# Designing a minibinder for a Methanospirillum response regulator

The binder covers a short strand and its flanking helices on a response regulator from Methanospirillum sp., a surface of phenylalanines and leucines bordered by acidic residues. All structures here are computed, and every verdict on binding comes from a prediction rather than a measurement.

Target sequence: MIRILVVDDLEALLDVVKYILESNPDFEVDTAPSVDEALVLLEKHKYDIIISDYYMPEENGLEFLKQVRSMNLSIPFVIQTGHGDEITALEALQGGADFFLEKGSEGPLQYLAFTQIINLLVS

Starting binder: SEYVKFFRNQLRIIKDIFDKITSIRDLQNAKKQLRISKRLLENILEEMDDEDDEEEREELEELKEEFQEVYEEIDREIERRQQ

Computed backbone of the complex, before any changes:
């Protein structure tokens, strides 16, 4: 059982991602619409991987990564960047994200890539 | 195809930021991004049926080699800076 935390302020997207990812019976997905709610979940559960959007109000995904690392958690951390967003990709790389990927592809194929990314990073 | 679009965009971003990377640590992180992307690509290729989209398969194989080439270019840059 792989426990996944997905963080994104677009709550409708979280519902879709959870539904698609949990079609894999080995995956258990929790979602959070903000860094604050994600941190509450991290206090309650151990996660095998975190997938976080970069652009969120109040605290972004890089600030979230720094907080996770300050808790001495080396959980695989994936940051989703905006389309063509070289600056955010550079910041994610410099901040020590385990992987970054461009957000904005549509459809189930993007979320199938998540399944493969999760399996690669958690193994 | 969506896979071809995904991987081509990923490679383009890394190539575009390569000139902006200033530390060996960040160069090694970029190599890690490329290695993960290549392994992801390899896994997808293994799951594809030979009879399905042959053009897509060929494009993904070419991208796999492109990821390796950029990885090696970054590796040479790291070696150059350590000398």
């Amino acid at each position: 059982m792989i426990r996944i935390l997905v963080v994104d302020d677009l709550e409708a997207l979280l519902d879709v991602v959870k539904y698609i990812l949990e079609s894999n019976p080995d995956f258990e997905v929790d979602t959070a619409p903000s860094v604050d709610e994600a941190l509450v979940l991290l206090e309650k559960h151990k996660y095998d991987i975190i997938i976080s959007d970069y652009y969120m109000p109040e605290e972004n995904g890089l600030e979230f990564l720094k907080q996770v690392r300050s808790m001495n958690l080396s959980i695989p951390f994936v940051i989703q960047t905006g389309h063509g967003d070289e600056i955010t990709a550079l910041e994610a790389l410099q901040g020590g994200a385990d992987f970054f990927l461009e957000k904005g592809s549509e459809g189930p194929l993007q979320y199938l890539a998540f399944t493969q990314i999760i399996n690669l990073l958690v193994s | 195809s969506e896979y071809v679009k995904f991987f081509r965009n990923q490679l383009r971003i890394i190539k575009d930021i390569f000139d902006k990377i200033t530390s060996i640590r960040d160069l090694q992180n970029a190599k890690k991004q490329l290695r993960i992307s290549k392994r992801l690509l390899e896994n997808i290729l293994e799951e594809m049926d030979d009879e399905d989209d042959e053009e897509e398969r060929e494009e993904l194989e070419e991208l796999k080699e492109e990821f390796q080439e950029v990885y090696e270019e970054i590796d040479r840059e790291i070696e150059r800076r350590q000398q």

Each round makes substitutions in the parent sequence, the best design so far. Residues mentioned with numbers below 50 are the binder's, and those above 80 are the target's.

## The central strand and neighbouring helix

Round 1. Would I13M+D26L+Q33S disrupt binding? I13 touches target F100 and E102, D26 touches L93 and Q94, and Q33 hydrogen-bonds to the backbone of A97, D98 and F100.

Prediction: Yes, severely. No reliable pose emerges, so the damage cannot be traced to one contact.

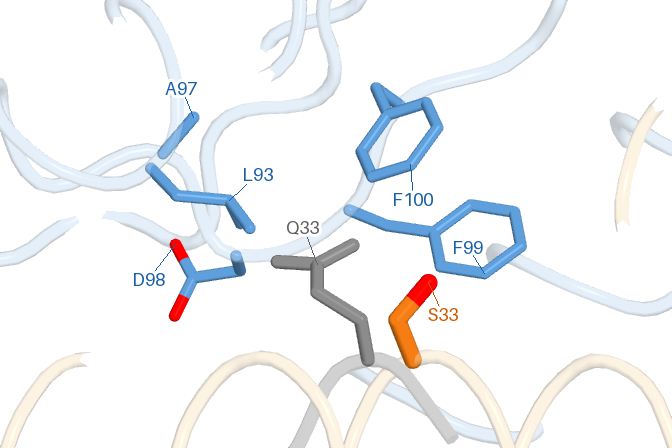
Q33S beside target A97, D98, F99 and F100, with the old side chain gray, the new one orange and target residues blue. Here and below, any dashes link polar atoms that lie close in one sampled model; the text counts only contacts that most of the models share.

Round 2. Does I21L make this a weaker binder? I21, in a loop, grazes target L90 and L93.

Prediction: No, a stronger one, and I21L enters the parent sequence. Leucine grazes the same pair while a few contacts disappear elsewhere, so the contacts do not explain the gain.

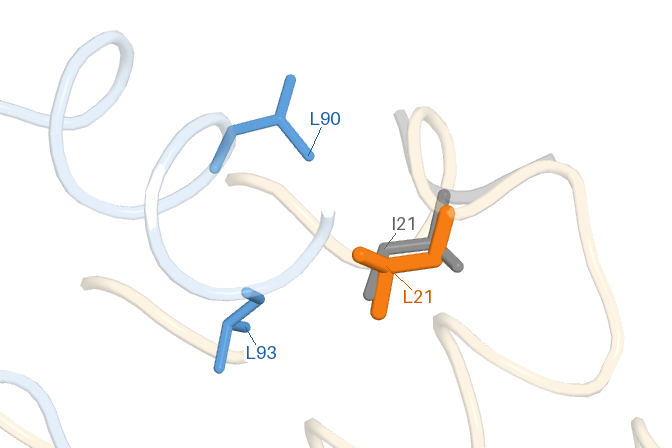
I21L beside target L90 and L93.

Round 3. In your view, does R12D+L21V make the binder stick better? R12 in helix 1 forms a salt bridge with target E86, and L21 brushes L90 and L93.

Prediction: No, binding worsens. V21 rests on L90, but D12 has no steady partner. Reversing a charge near E86 may be the cost, although neither substitution is tested alone.

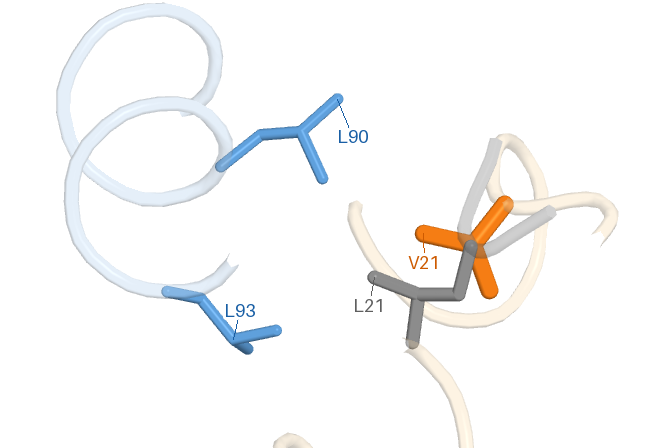
L21V beside target L90 and L93.

## Helix 1 and the acidic border

Round 4. Any binding benefit from E2D+N9H+K32G? E2 lies near target E106, N9 skims H83 and E102, and K32 in helix 2 pairs with D98.

Prediction: None, it is a large liability. D2 touches L109 and H9 hydrogen-bonds to E102 and the G84 backbone, but G32 loses the salt bridge. That loss, or glycine loosening the helix, may outweigh the gains.

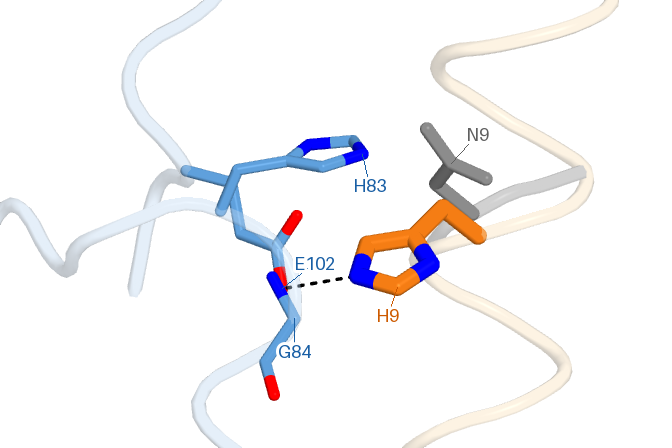
N9H near target H83, G84 and E102.

Round 5. How would binding shift with Y3W+I13H+D26Y? Y3 lies against target L109 and L112, I13 against F100 and E102, and D26 against Q94.

Prediction: It would likely weaken. W3 moves to A113, Y26 stays on Q94, and H13 adds G84, A89 and a hydrogen bond to E102. Leaving the leucines or placing a polar ring on F100 could be responsible.

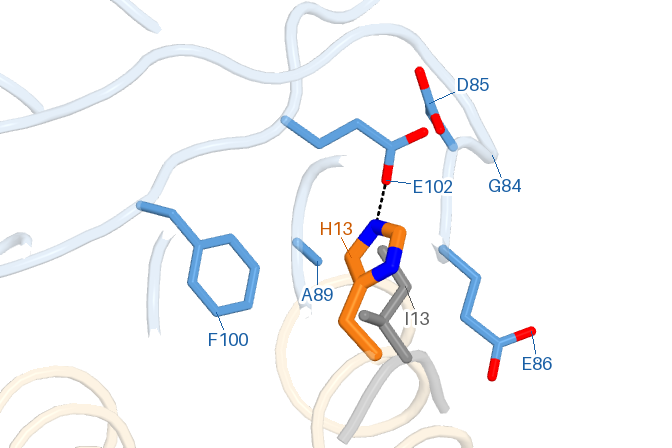
I13H among target G84, A89, F100 and E102.

Round 6. True or false: E2Q changes binding very little? E2 sits close to the like charge of target E106.

Prediction: False; binding deteriorates. Q2 sheds the charge and touches L109, both seemingly helpful, so the contacts leave this result unexplained.

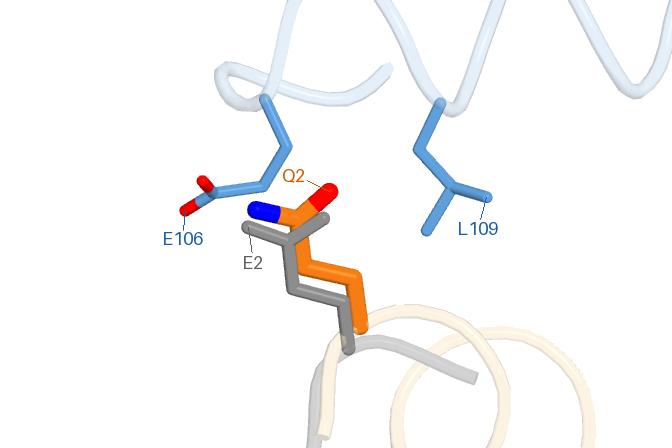
E2Q near target E106 and L109.

## The target's leucines and their surroundings

Round 7. Would F6Y+Q33Y+R39A disrupt binding? F6 touches target L101 and L109, Q33 lies on F99 and F100 with a hydrogen bond to the latter's backbone, and R39 touches L120.

Prediction: Yes, badly. Y6 shifts to E102, Y33 keeps its packing without the hydrogen bond, and A39 still reaches L120. I13 also loses F100, so poorer hydrophobic coverage may contribute.

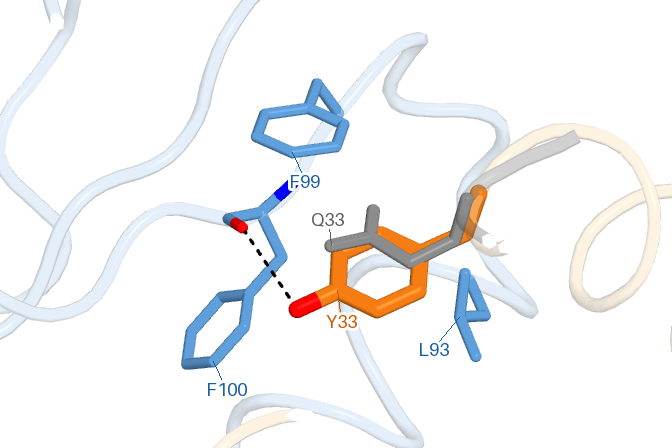
Q33Y beside target L93, F99 and F100.

Round 8. Does I14V+K20Y weaken the binder? Both sit in helix 1, I14 against target F100 and K20 against L90.

Prediction: Yes, it is weaker. Both contacts persist, and the Y20 backbone hydrogen-bonds to Q94. Valine may cover F100 less fully, but the contacts show no clear cause.

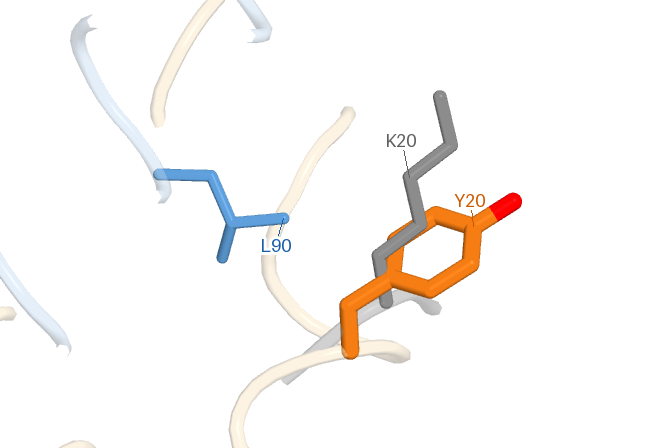
K20Y beside target L90.

Round 9. Would you expect F6N+D26N to make the binder stick better? F6 covers target L101 and L109, while D26 touches Q94.

Prediction: No, binding gets worse. N26 keeps Q94, but N6 only brushes E102. A small polar amide probably cannot replace a ring against two leucines.

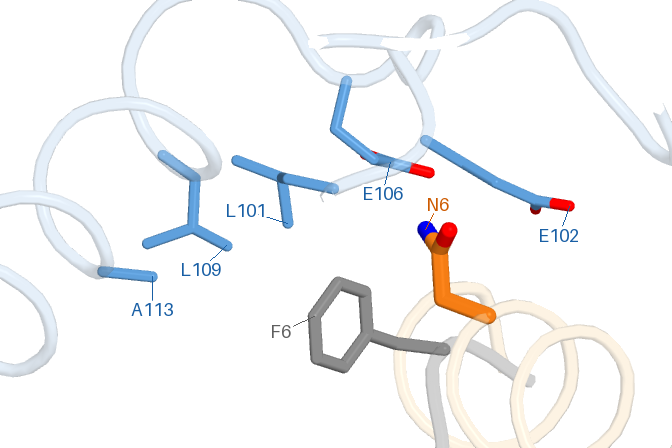
F6N near target L101, E102 and L109.

Round 10. Any benefit from F6G+N29S? F6 rests on target L101 and L109, and N29 in helix 2 hydrogen-bonds to the L93 backbone.

Prediction: None, it is a liability. G6 has no stable contact, and S29 touches L93 without the bond. Lost ring packing is again a plausible cause, though never isolated.

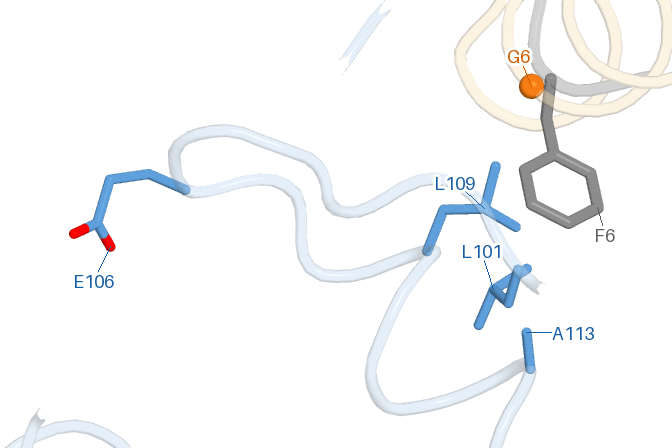
F6G near target L101 and L109.

## Both sides of the strand

Round 11. How would binding shift with N9Q+D16Q+L21N? N9 skims target H83 and E102, D16 presses against the like-charged E86, and L21 grazes L90 and L93.

Prediction: It would likely weaken sharply, and the binder cannot be placed with confidence. Polar asparagine may suit the two leucines poorly, but any of the substitutions could be at fault.

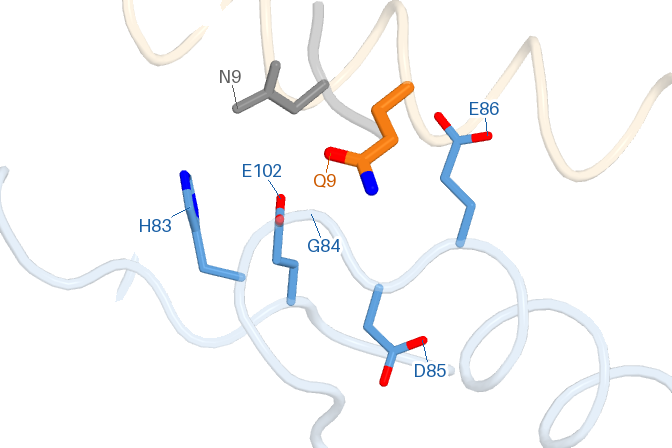
N9Q near target H83, G84 and E102.

Round 12. True or false: K32R+Q33R changes binding very little? K32 pairs with target D98, while Q33 covers F99 and F100 and bonds to the F100 backbone.

Prediction: False; binding deteriorates greatly. The arginines preserve those contacts, yet I14 loses F100 and N43 loses its hydrogen bond to Q116. Their bulk may nudge the binder out of position.

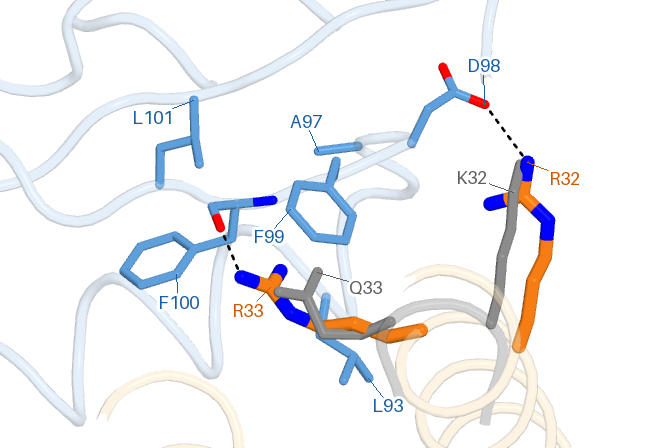
K32R+Q33R beside target D98, F99 and F100.

Round 13. Would I13Y+K20F+S37G disrupt binding? I13 touches target F100 and E102, K20 touches L90, and S37 in helix 2 just reaches F99.

Prediction: Yes, heavily. Y13 gains packing and hydrogen-bonds to E102 and the G82 and G84 backbones, while F20 and G37 keep the old partners. N43 again loses Q116. Crowding by tyrosine or a glycine-softened helix might outweigh the added bonds.

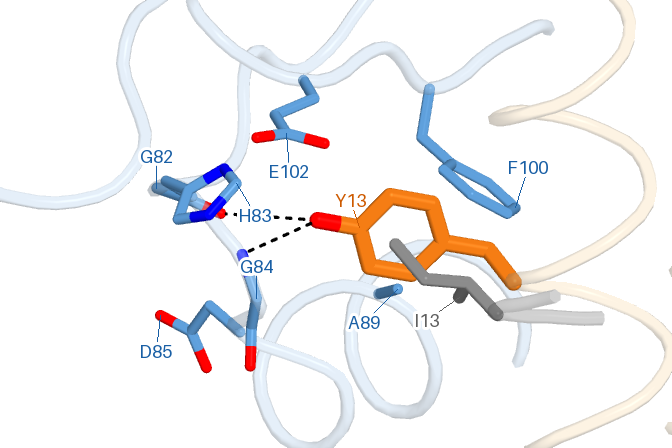
I13Y among target G82, G84, F100 and E102.

Round 14. Does I17Y+Q33V+S37W make a weaker binder? I17 in helix 1 rests on target E86 and L90, Q33 holds F99 and F100, and S37 grazes F99.

Prediction: Yes, far weaker, with no dependable pose. Two large rings may overfill the interface, though there are no contacts to confirm it.

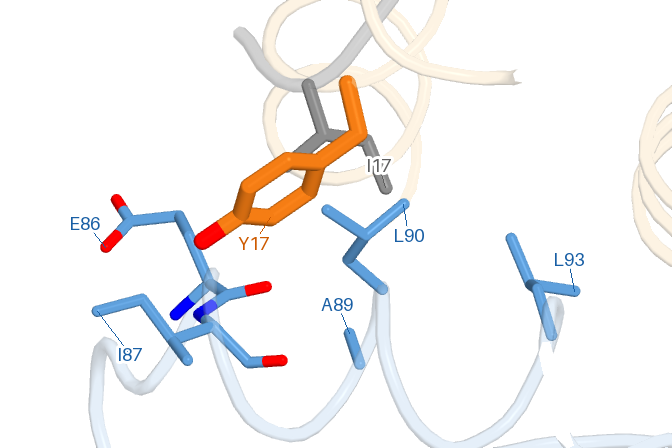
I17Y near target E86, A89 and L90.

## Helix 2 and the interface rim

Round 15. In your view, does N9S+N29R help the binder stick? N9 lightly touches target H83 and E102, and N29 bonds to the L93 backbone.

Prediction: Yes, binding improves, and both substitutions join the parent sequence. S9 hydrogen-bonds to E102, as does the Q10 backbone. R29 keeps the L93 bond and lies along L93 and G96. Serine's compact hydroxyl, arginine's reach or both may help.

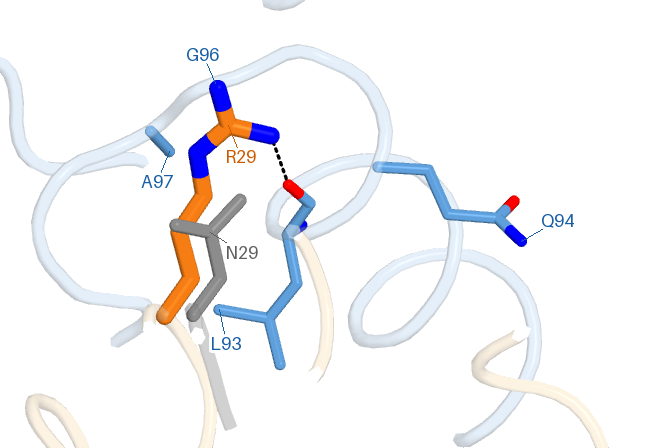
N29R beside target L93, Q94 and G96.

Round 16. Any binding benefit from D16N+Q33H+L40F? D16 abuts target E86, Q33 covers F99 and F100 with one bond to the backbone, and L40 touches A113 and Q116.

Prediction: Yes, a benefit, and all three carry forward. N16 replaces a like-charge pairing with a hydrogen bond to E86, and F40 extends to L112. H33 keeps its packing but loses the F100 backbone bond, while Q10 gains one. Relieved repulsion and broader hydrophobic contact are plausible reasons that cannot be separated here.

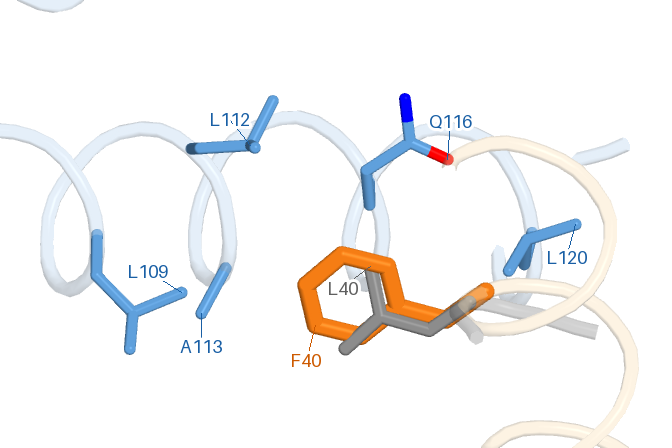
L40F beside target L112, A113 and Q116.

Round 17. How would binding shift with K20G+D26E? K20 leans on target L90, and D26 on Q94.

Prediction: It would probably not shift, so the parent sequence stays. E26 keeps Q94, and G20 leaves L90 but bonds to Q94 through its backbone. New packing of I17 on A89 and L21 on L93 may compensate.

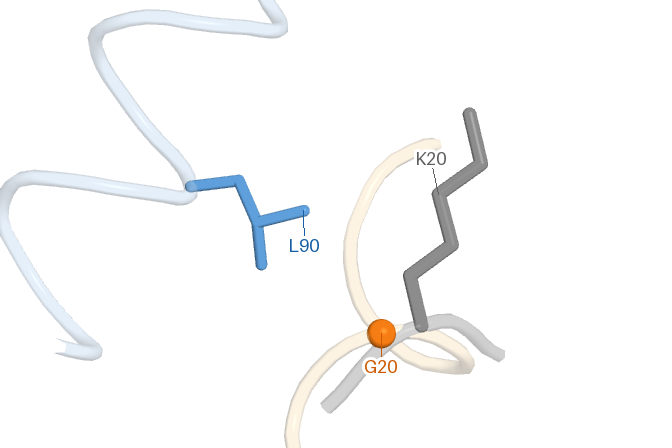
K20G beside target L90.

Round 18. True or false: Y3K+D26E+I36V changes binding very little? Y3 touches target L109 and L112, D26 touches Q94, and I36 touches F99, L120 and L121.

Prediction: True, and the parent sequence is retained. K3 keeps L109, E26 keeps Q94, and V36 keeps F99 and L120. The lost contacts may be minor, or offset by added packing from I17 and L21.

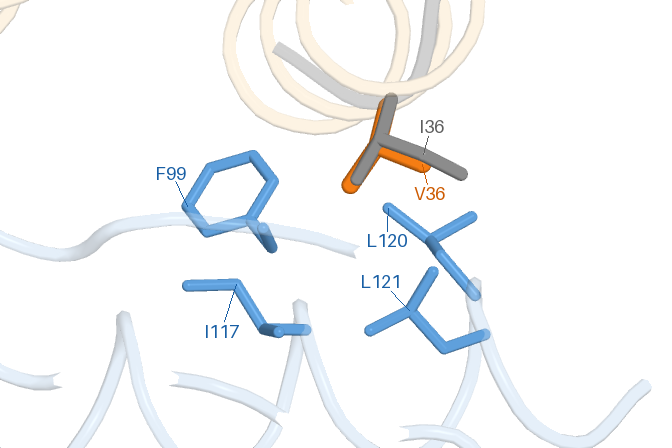
I36V among target F99, L120 and L121.

## The whole interface

The best design comes from round 16, carries N9S+D16N+I21L+N29R+Q33H+L40F, and is predicted to bind far better than the start.

Final binder: SEYVKFFRSQLRIIKNIFDKLTSIRDLQRAKKHLRISKRFLENILEEMDDEDDEEEREELEELKEEFQEVYEEIDREIERRQQ

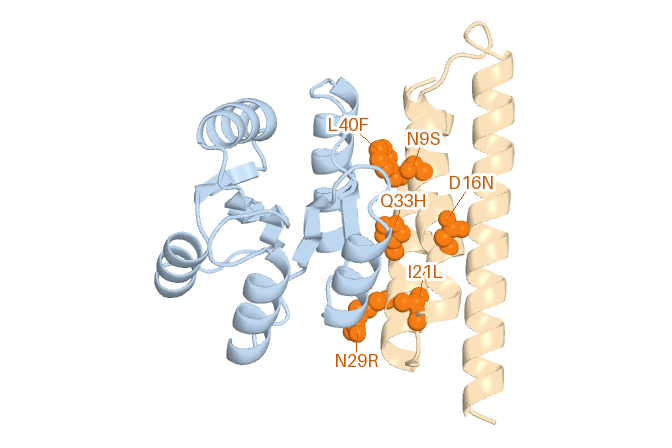
The final complex, with the target pale blue, the binder pale orange and side chains that differ from the start as orange spheres.

What does this target want from a binder? The predictions favor a hydrophobic core: F6 on target L101 and L109, I13 and I14 on F100, I17 and L21 on L90, I36 on F99 and L120, and F40 on L112 and A113. Of the retained substitutions, only I21L shows a predicted gain on its own.

Around that core, they favor neutral hydrogen-bonding side chains at binder positions 9 and 16, facing target E102 and E86, and a positive K32 facing D98. Q10 and R29 engage the target backbone, while H33 covers F99 and F100. Positions 3, 20, 26 and 36 tolerate some change.

The predictions argue against replacing F6, putting rings at 13 or 17, giving up the salt bridges of R12 or K32, and making E2Q. Serine, valine, tyrosine and arginine at 33 all appear in designs predicted to be much weaker. Apart from E2Q, these warnings rest on combined substitutions, so the blame remains uncertain.